The target is a bacterial plasmid stabilization protein from the candidate phyla, or possibly one domain of it. The site is the face of a helix and the loop that follows it, and the binder is a nanobody of 115 residues. All the structures and binding outcomes described here come from prediction, and none has been measured.

Target sequence: MQIRYHKNFEKHFRLLPEKLKQKTKFIIARFIQEPTHSSLRNHPLTGRLKGKRAISVTGNLRIIFEEYNNYVIVLMLDIGTHNQIY

Starting nanobody: QVQLVESGGGLVQAGGSLRLSCAASGFTISTYIIYWYRQAPGKEREWVAAINARDGLTEYADSVKGRFTISRDNAKNTVYLQMNSLKPEDTAVYYCYVYFGRKYWGQGTQVTVSA

In silico complex, binder last:
Amino acid sequence: MQIRYHKNFEKHFRLLPEKLKQKTKFIIARFIQEPTHSSLRNHPLTGRLKGKRAISVTGNLRIIFEEYNNYVIVLMLDIGTHNQIY
Amino acid sequence: QVQLVESGGGLVQAGGSLRLSCAASGFTISTYIIYWYRQAPGKEREWVAAINARDGLTEYADSVKGRFTISRDNAKNTVYLQMNSLKPEDTAVYYCYVYFGRKYWGQGTQVTVSA
Repeated sequence: MQIRYHKNFEKHFRLLPEKLKQKTKFIIARFIQEPTHSSLRNHPLTGRLKGKRAISVTGNLRIIFEEYNNYVIVLMLDIGTHNQIY
Repeated sequence: QVQLVESGGGLVQAGGSLRLSCAASGFTISTYIIYWYRQAPGKEREWVAAINARDGLTEYADSVKGRFTISRDNAKNTVYLQMNSLKPEDTAVYYCYVYFGRKYWGQGTQVTVSA
């Protein structure tokens, strides 16, 4: 798996409280090891975000991403709350 | 051959404590996330706790936060679950889990908490 980070993801990650930065790092590590782990709630998005996927960091905090070739390439597009992303 | 072997289960009164061990072989835990799950009779297996053995960061299910502590000893290739303030609802078979190219489960250790 090769992960690339969009500048929106990096910008919004840097703005997170330290506790949420640590949790995000844990979730990314889980995703790298097992992208389909049930706790990630990995699912496709619809509407204007069709073609993109989300995983959960917390009940409200999400990572939006795209994957290609069964997770060979992953683009981390953004991180934010429901209101910030949708 | 990847193996996970759990130990330390038993019978304990409510409010008591137990410490579970998960001894890993066939891979080195030091860069992996290792999990504890549990399964009560007639219920689905549920996630309990996780540790990233590389940096020691942990996660807990809401039902065990503040009562259970997951830890690791990379030199012993072992993960632990310290269970305090045990409740009858904690009664289950406890399993160690890792994804290492595929899913690996231990055989489980029974924990029984009496009222």

Residues are numbered sequentially along each chain, not by an antibody scheme. The target helix offers a hydrophobic patch, Phe26 and Ala29, flanked by the positive charges of Lys23 and Arg30. Beyond it lies a polar stretch with Gln33, Glu34 and His37. The starting nanobody meets the patch with CDR1 and CDR2, and the polar stretch with CDR1, CDR3 and a framework tyrosine. Each candidate carries one or more swaps in the nanobody and is compared with its parent, the best design up to that point.

Versus the starting design, the E59F candidate is predicted to be a far weaker binder. In the parent, Glu59 of CDR2 forms salt bridges with target Lys23 and Arg30 while resting against Phe26. Phenylalanine could in principle pair with that ring, but it offers no countercharge to the basic residues beside it. The candidate has no reliable modelled pose, which suggests that charge pairing here helps position the whole nanobody.

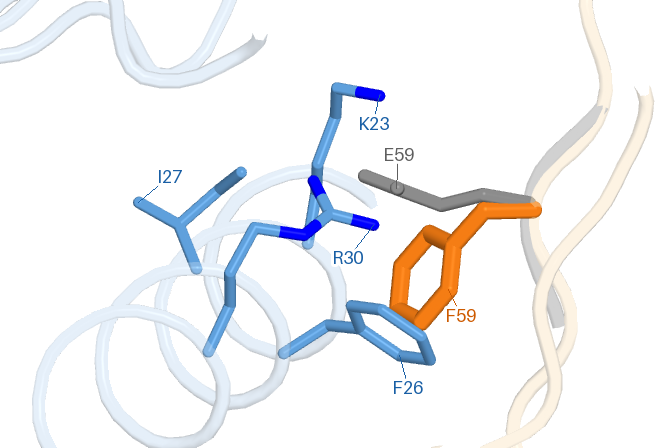
E59F is laid onto the parent's pose near target Lys23, Phe26, Ile27 and Arg30, with the old side chain in gray, the new one in orange and the target residues in blue. Only one of the repeated predictions is pictured each time, with dashes for its possible hydrogen bonds; a bond that most other predictions lack is treated as absent in the text.

The next swap is Y32A, and predicted binding declines. Tyr32 in CDR1 lies against target Gln33, whereas alanine hardly reaches it. The likely cost is lost surface contact, since a lone methyl group covers little of the glutamine.

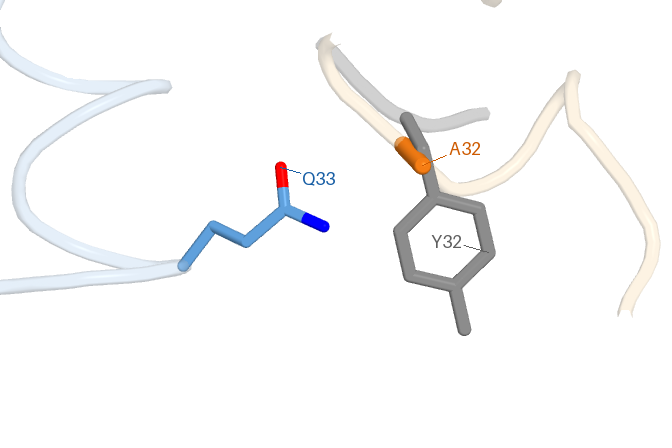
Y32A is shown beside target Gln33.

The outcome of Y35H is a large loss of predicted binding. The parent's Tyr35, in CDR1, hydrogen bonds to target Arg30 and leans on target His37. With histidine there, the complex cannot be placed with confidence. Histidine is also aromatic and polar, but it is shorter and may fail to put an acceptor where the arginine can use it.

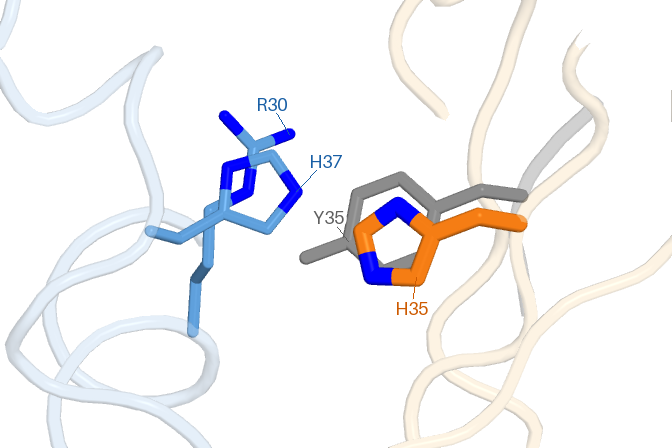
Y35H is shown with target Arg30 and His37.

Compared with the parent, Y32F/Y97W is expected to bind much more weakly. The first swap takes the hydroxyl off the ring that touches target Gln33. The second replaces Tyr97 of CDR3, which hydrogen bonds to target Glu34, with a bulkier ring whose donor sits elsewhere. No dependable pose emerges. Disruption of the bond to Glu34 is a plausible cause, but the effects of the two swaps cannot be separated.

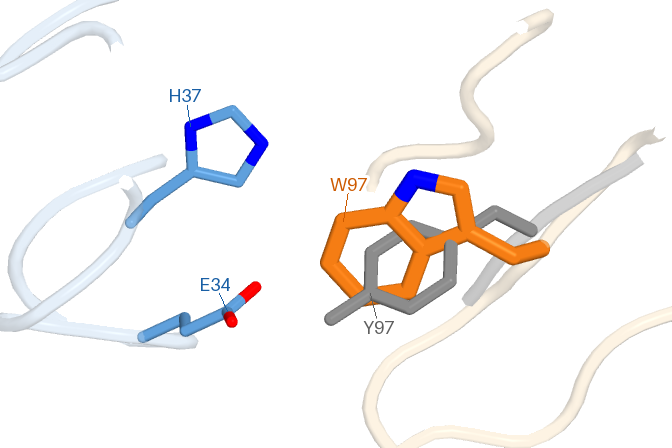
Y97W is laid onto the parent's pose beside target Glu34 and His37.

The nanobody receives Y32L, and predicted binding improves. Leucine keeps the contact that tyrosine made with target Gln33, although the binder's Tyr99 stops packing against that residue. Taken with the alanine result, this suggests that position 32 needs enough length to reach the glutamine but has no need of a ring. The contacts alone do not show why leucine is preferred. This candidate becomes the parent.

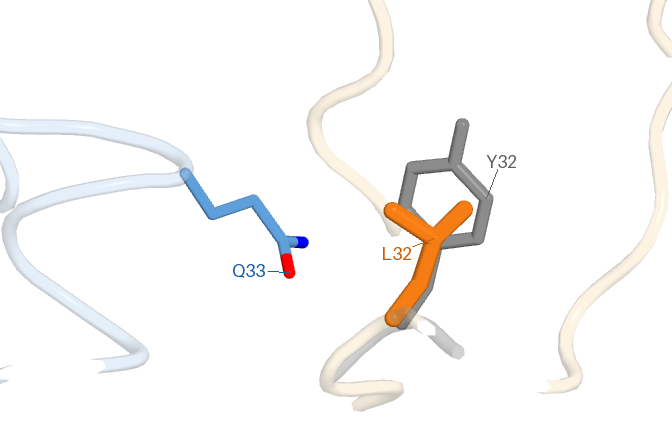
Y32L is shown beside target Gln33.

The computed outcome of Y35M is a large loss of binding. Methionine touches target Arg30 and His37 but does not reproduce tyrosine's hydrogen bond to the arginine. The binder's Glu59 also loses its salt bridge to Arg30, while gaining packing against target Lys23. Arg30 is thus stripped of its polar partners, and contact with a greasy side chain is probably poor compensation for a charged group.

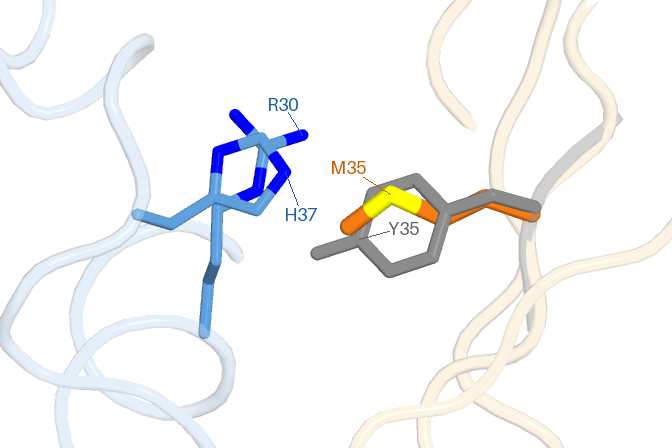
Y35M is shown with target Arg30 and His37.

Against the parent, N52D is predicted to be much the weaker binder. Aspartate sits against target Phe26, as Asn52 of CDR2 does, but contacts shift elsewhere. The binder's Tyr35 trades its hydrogen bond to target Arg30 for simple packing, Leu32 leaves target Gln33, and Ala50 leaves target Phe26. Framework residues Tyr37 and Trp47 gain packing against target His37. A charge beside the hydrophobic patch is costly to desolvate, and it may push the nanobody into a less favorable position.

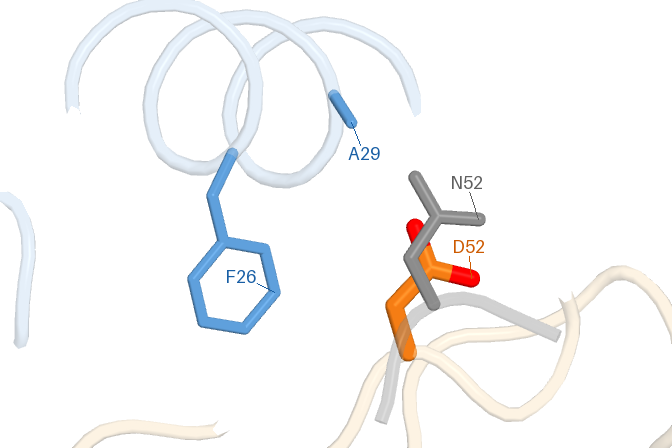
N52D is shown with target Phe26 and Ala29.

Two swaps are made together, I51L/Y99R, and predicted binding falls. Position 51 in CDR2 only grazes target Phe26 with either side chain. In CDR3, Arg99 keeps the backbone hydrogen bond to target Gln33 and the packing against Glu34, and adds a salt bridge to that glutamate. The binder's Ile33 gains packing with target Gln33, as does its Trp47 with target His37 and Ser39. However, Leu32 loses its contact with target Gln33, and Tyr35 its hydrogen bond to target Arg30. These losses may outweigh the new contacts, though neither swap can be blamed alone.

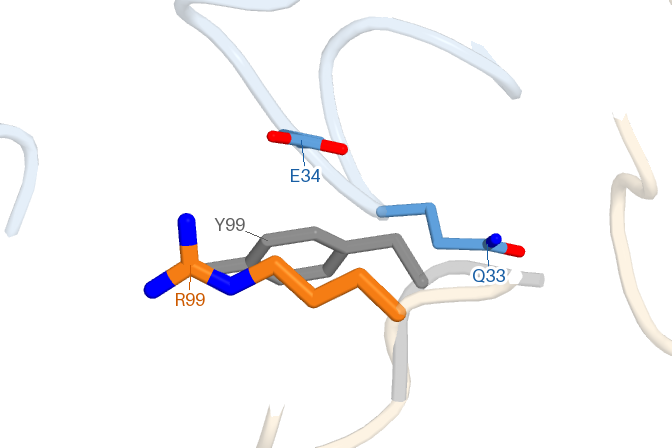
Y99R is shown with target Gln33 and Glu34.

F100V brings no real change in predicted binding. Neither phenylalanine nor valine at this CDR3 position makes lasting contact with the target, which probably explains why the change in size matters so little. The parent keeps Phe100.

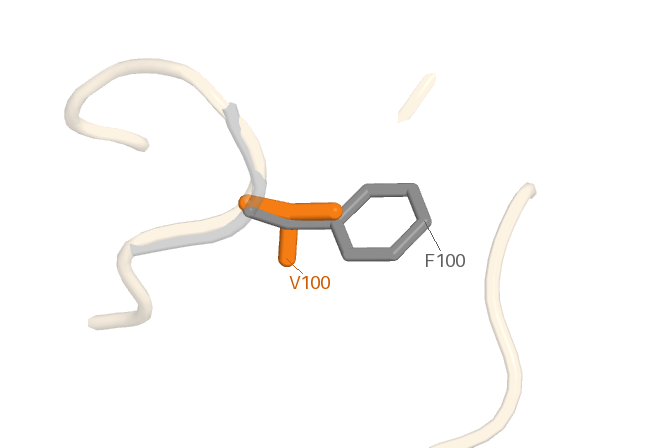
F100V is shown with no target residue close enough to be drawn.

Versus the parent, L57I is expected to bind about equally well. Either isomer at this CDR2 position rests against target Phe26. The binder's Ala50 loses its contact with the same ring, apparently at little cost. Moving the branch of the side chain offers no evident advantage, and the swap is not carried forward.

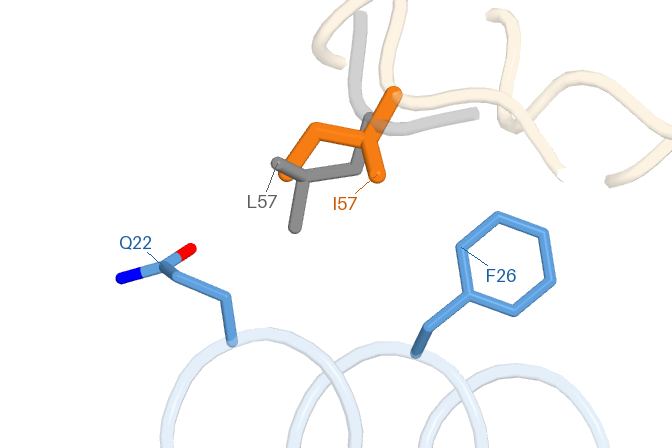
L57I is shown with target Gln22 and Phe26.

The next candidate carries L32F, and its predicted binding declines. Phenylalanine lies against target Gln33 just as leucine does, so the contacts do not account for the difference. Both tyrosine and phenylalanine now trail leucine here, which hints that an aliphatic chain fits beside the glutamine better than a rigid, flat ring.

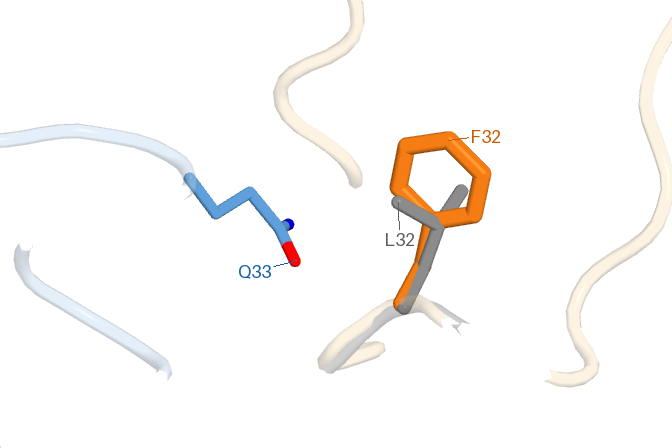
L32F is shown beside target Gln33.

The outcome of Y35W/Y99F is a steep loss of modelled binding. In the parent, Tyr35 hydrogen bonds to target Arg30 and touches His37, while Tyr99 meets target Gln33 through its backbone and lies against Glu34. The candidate has no trustworthy pose. Tryptophan is bulky and lacks an acceptor for the arginine, which would fit the earlier results at position 35, but removing the hydroxyl at 99 may also contribute.

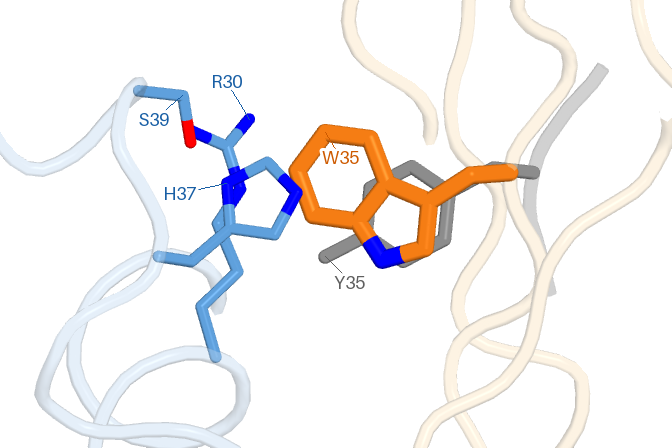
Y35W is shown with target Arg30, His37 and Ser39.

Relative to the parent, I33L is predicted to be the weaker binder. Ile33 of CDR1 sits at the center of the interface, touching target Phe26, Ala29 and Arg30 and making a backbone hydrogen bond to target Gln33. Leucine keeps all of these, so no missing contact explains the decline. Isoleucine branches closer to the backbone, and that shape may fill the space against the helix more snugly.

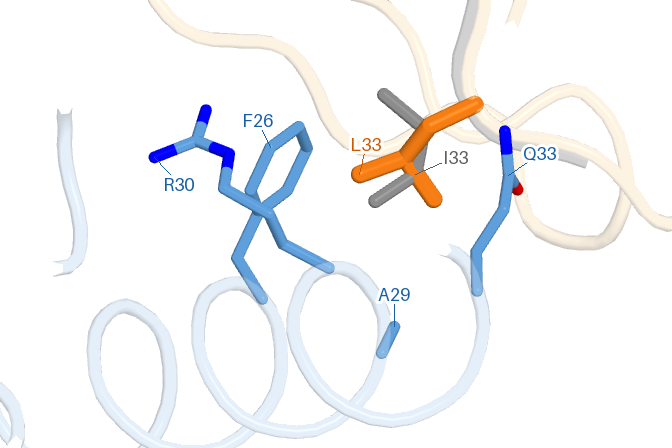
I33L is shown with target Phe26, Ala29, Arg30 and Gln33.

The swap E59L is made, and predicted binding drops sharply. Leucine is near glutamate in size and could plausibly cover target Phe26, but it cannot form the salt bridges to Lys23 and Arg30. As with phenylalanine at this position, no convincing pose results. The shared outcome of an aromatic and an aliphatic replacement points to the carboxylate as the important feature.

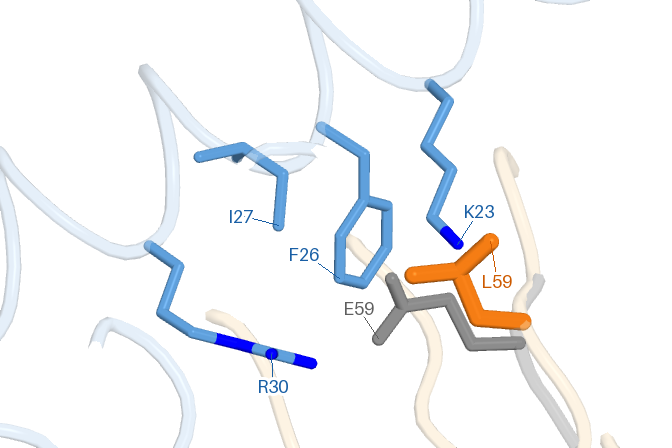
E59L is shown with target Lys23, Phe26, Ile27 and Arg30.

The outcome of L32K/L57Y is a gain in predicted binding. Lys32 maintains the contact with target Gln33, and its long aliphatic stem is consistent with the earlier preference at that position. Tyr57 stays against target Phe26 and also reaches Gln22, extending the interface along the helix, while the binder's Ala50 loses touch with Phe26. The wider reach of tyrosine is an attractive explanation, but neither swap is tested alone. Both pass into the new parent.

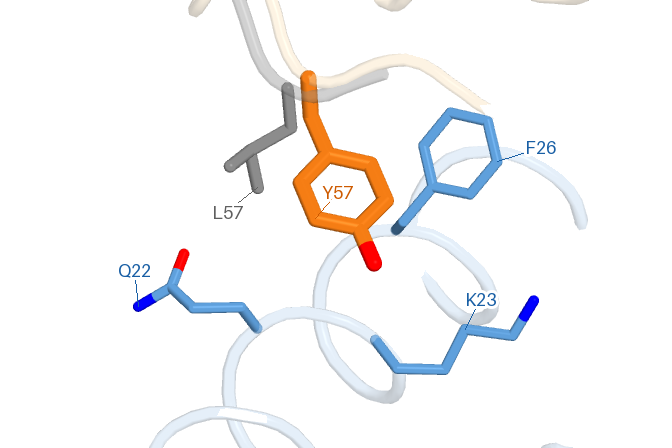
L57Y is shown with target Gln22, Lys23 and Phe26.

Versus this parent, N52V/Y99Q is predicted to bind far more weakly. Before the swaps, Asn52 lies against target Phe26, and Tyr99 against target Gln33 and Glu34. Afterward, the placement of the nanobody is too uncertain for contacts to be assigned. Valine adds a branch near the CDR2 backbone and glutamine removes a broad ring from CDR3, and either change or both could be responsible.

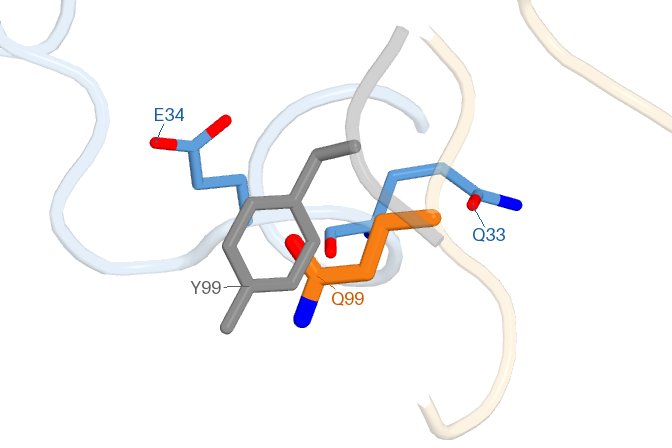
Y99Q is shown with target Gln33 and Glu34.

The nanobody receives Y35D, and computed binding improves. Aspartate replaces tyrosine's hydrogen bond to target Arg30 with a salt bridge and gives up the contact with target His37. The binder's Glu59 no longer bridges to Arg30 but remains paired with target Lys23, so each basic residue has its own acidic partner. A reading that fits histidine, methionine and tryptophan as well is that position 35 needs to present an oxygen to the arginine, and that bulk matters much less. The swap is carried forward.

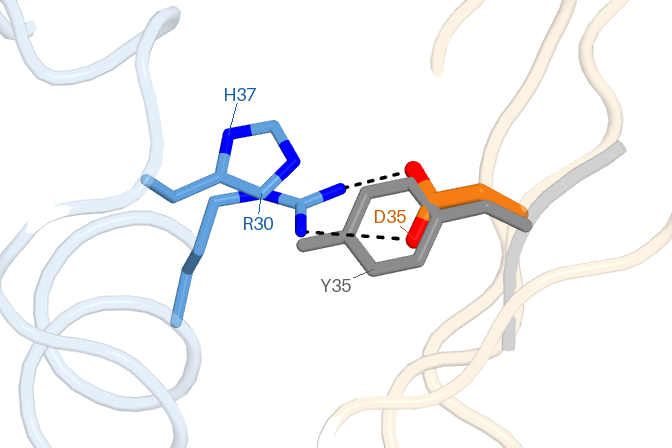
Y35D is shown with target Arg30 and His37.

The outcome of Y97N/V98Y is a large loss of predicted binding. The hydrogen bond from Tyr97 to target Glu34 disappears, and the shorter asparagine finds no stable contact. Tyr98, like the valine it replaces, only brushes target Gln33. That glutamine also loses its packing with the binder's Lys32 and its hydrogen bond to the backbone of Tyr99. The paired CDR3 swaps seem to loosen this whole end of the interface, though their separate shares are unknown, and neither is kept.

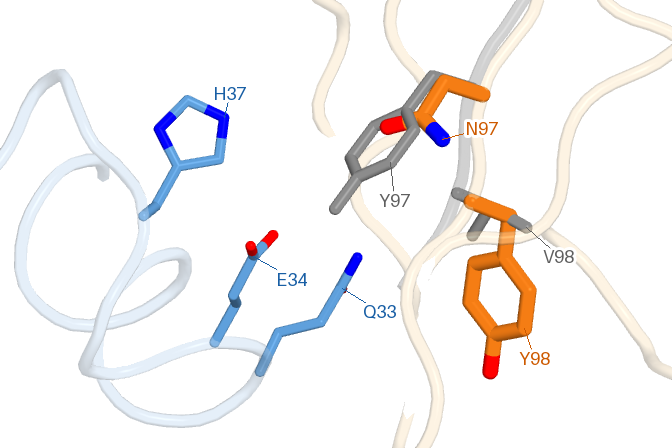
Y97N/V98Y is shown with target Gln33, Glu34 and His37.

The best design overall differs from the start by Y32K/Y35D/L57Y. It is predicted to bind far better than the starting nanobody, and its interface is modelled with confidence.

Final nanobody: QVQLVESGGGLVQAGGSLRLSCAASGFTISTKIIDWYRQAPGKEREWVAAINARDGYTEYADSVKGRFTISRDNAKNTVYLQMNSLKPEDTAVYYCYVYFGRKYWGQGTQVTVSA

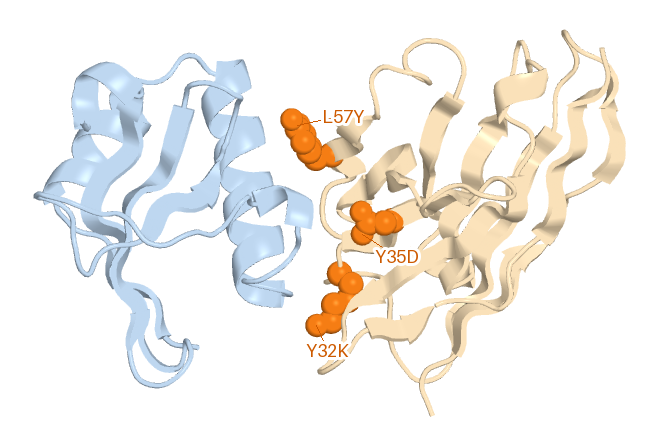
The whole final complex is shown with the target in pale blue, the binder in pale orange and the side chains that differ from the start as orange spheres.

For this target, the predictions favor a binder that answers the positive charges on the helix with acidic side chains: Asp35 for target Arg30 and Glu59 for target Lys23. Around target Phe26, they favor isoleucine over leucine at binder position 33, a neutral asparagine at 52, and a side chain at 57 that can cover the ring. Leucine and isoleucine serve about equally there, and the best design has a tyrosine that also reaches target Gln22. At the polar end, they favor a long, nonaromatic side chain at 32 against target Gln33. The best design also retains Tyr97 for its hydrogen bond to target Glu34 and Tyr99 against Gln33 and Glu34, although both are varied only in paired swaps. Framework Tyr37 hydrogen bonds to target His37 and remains untested.

The predictions disfavor hydrophobic replacements at binder position 59, a negative charge at 52, alanine or an aromatic ring at 32, and side chains at 35 that offer the arginine no oxygen. Above all, they favor keeping a polar partner for target Arg30 at position 35: every candidate that loses it is predicted to bind worse, even when it gains contacts elsewhere.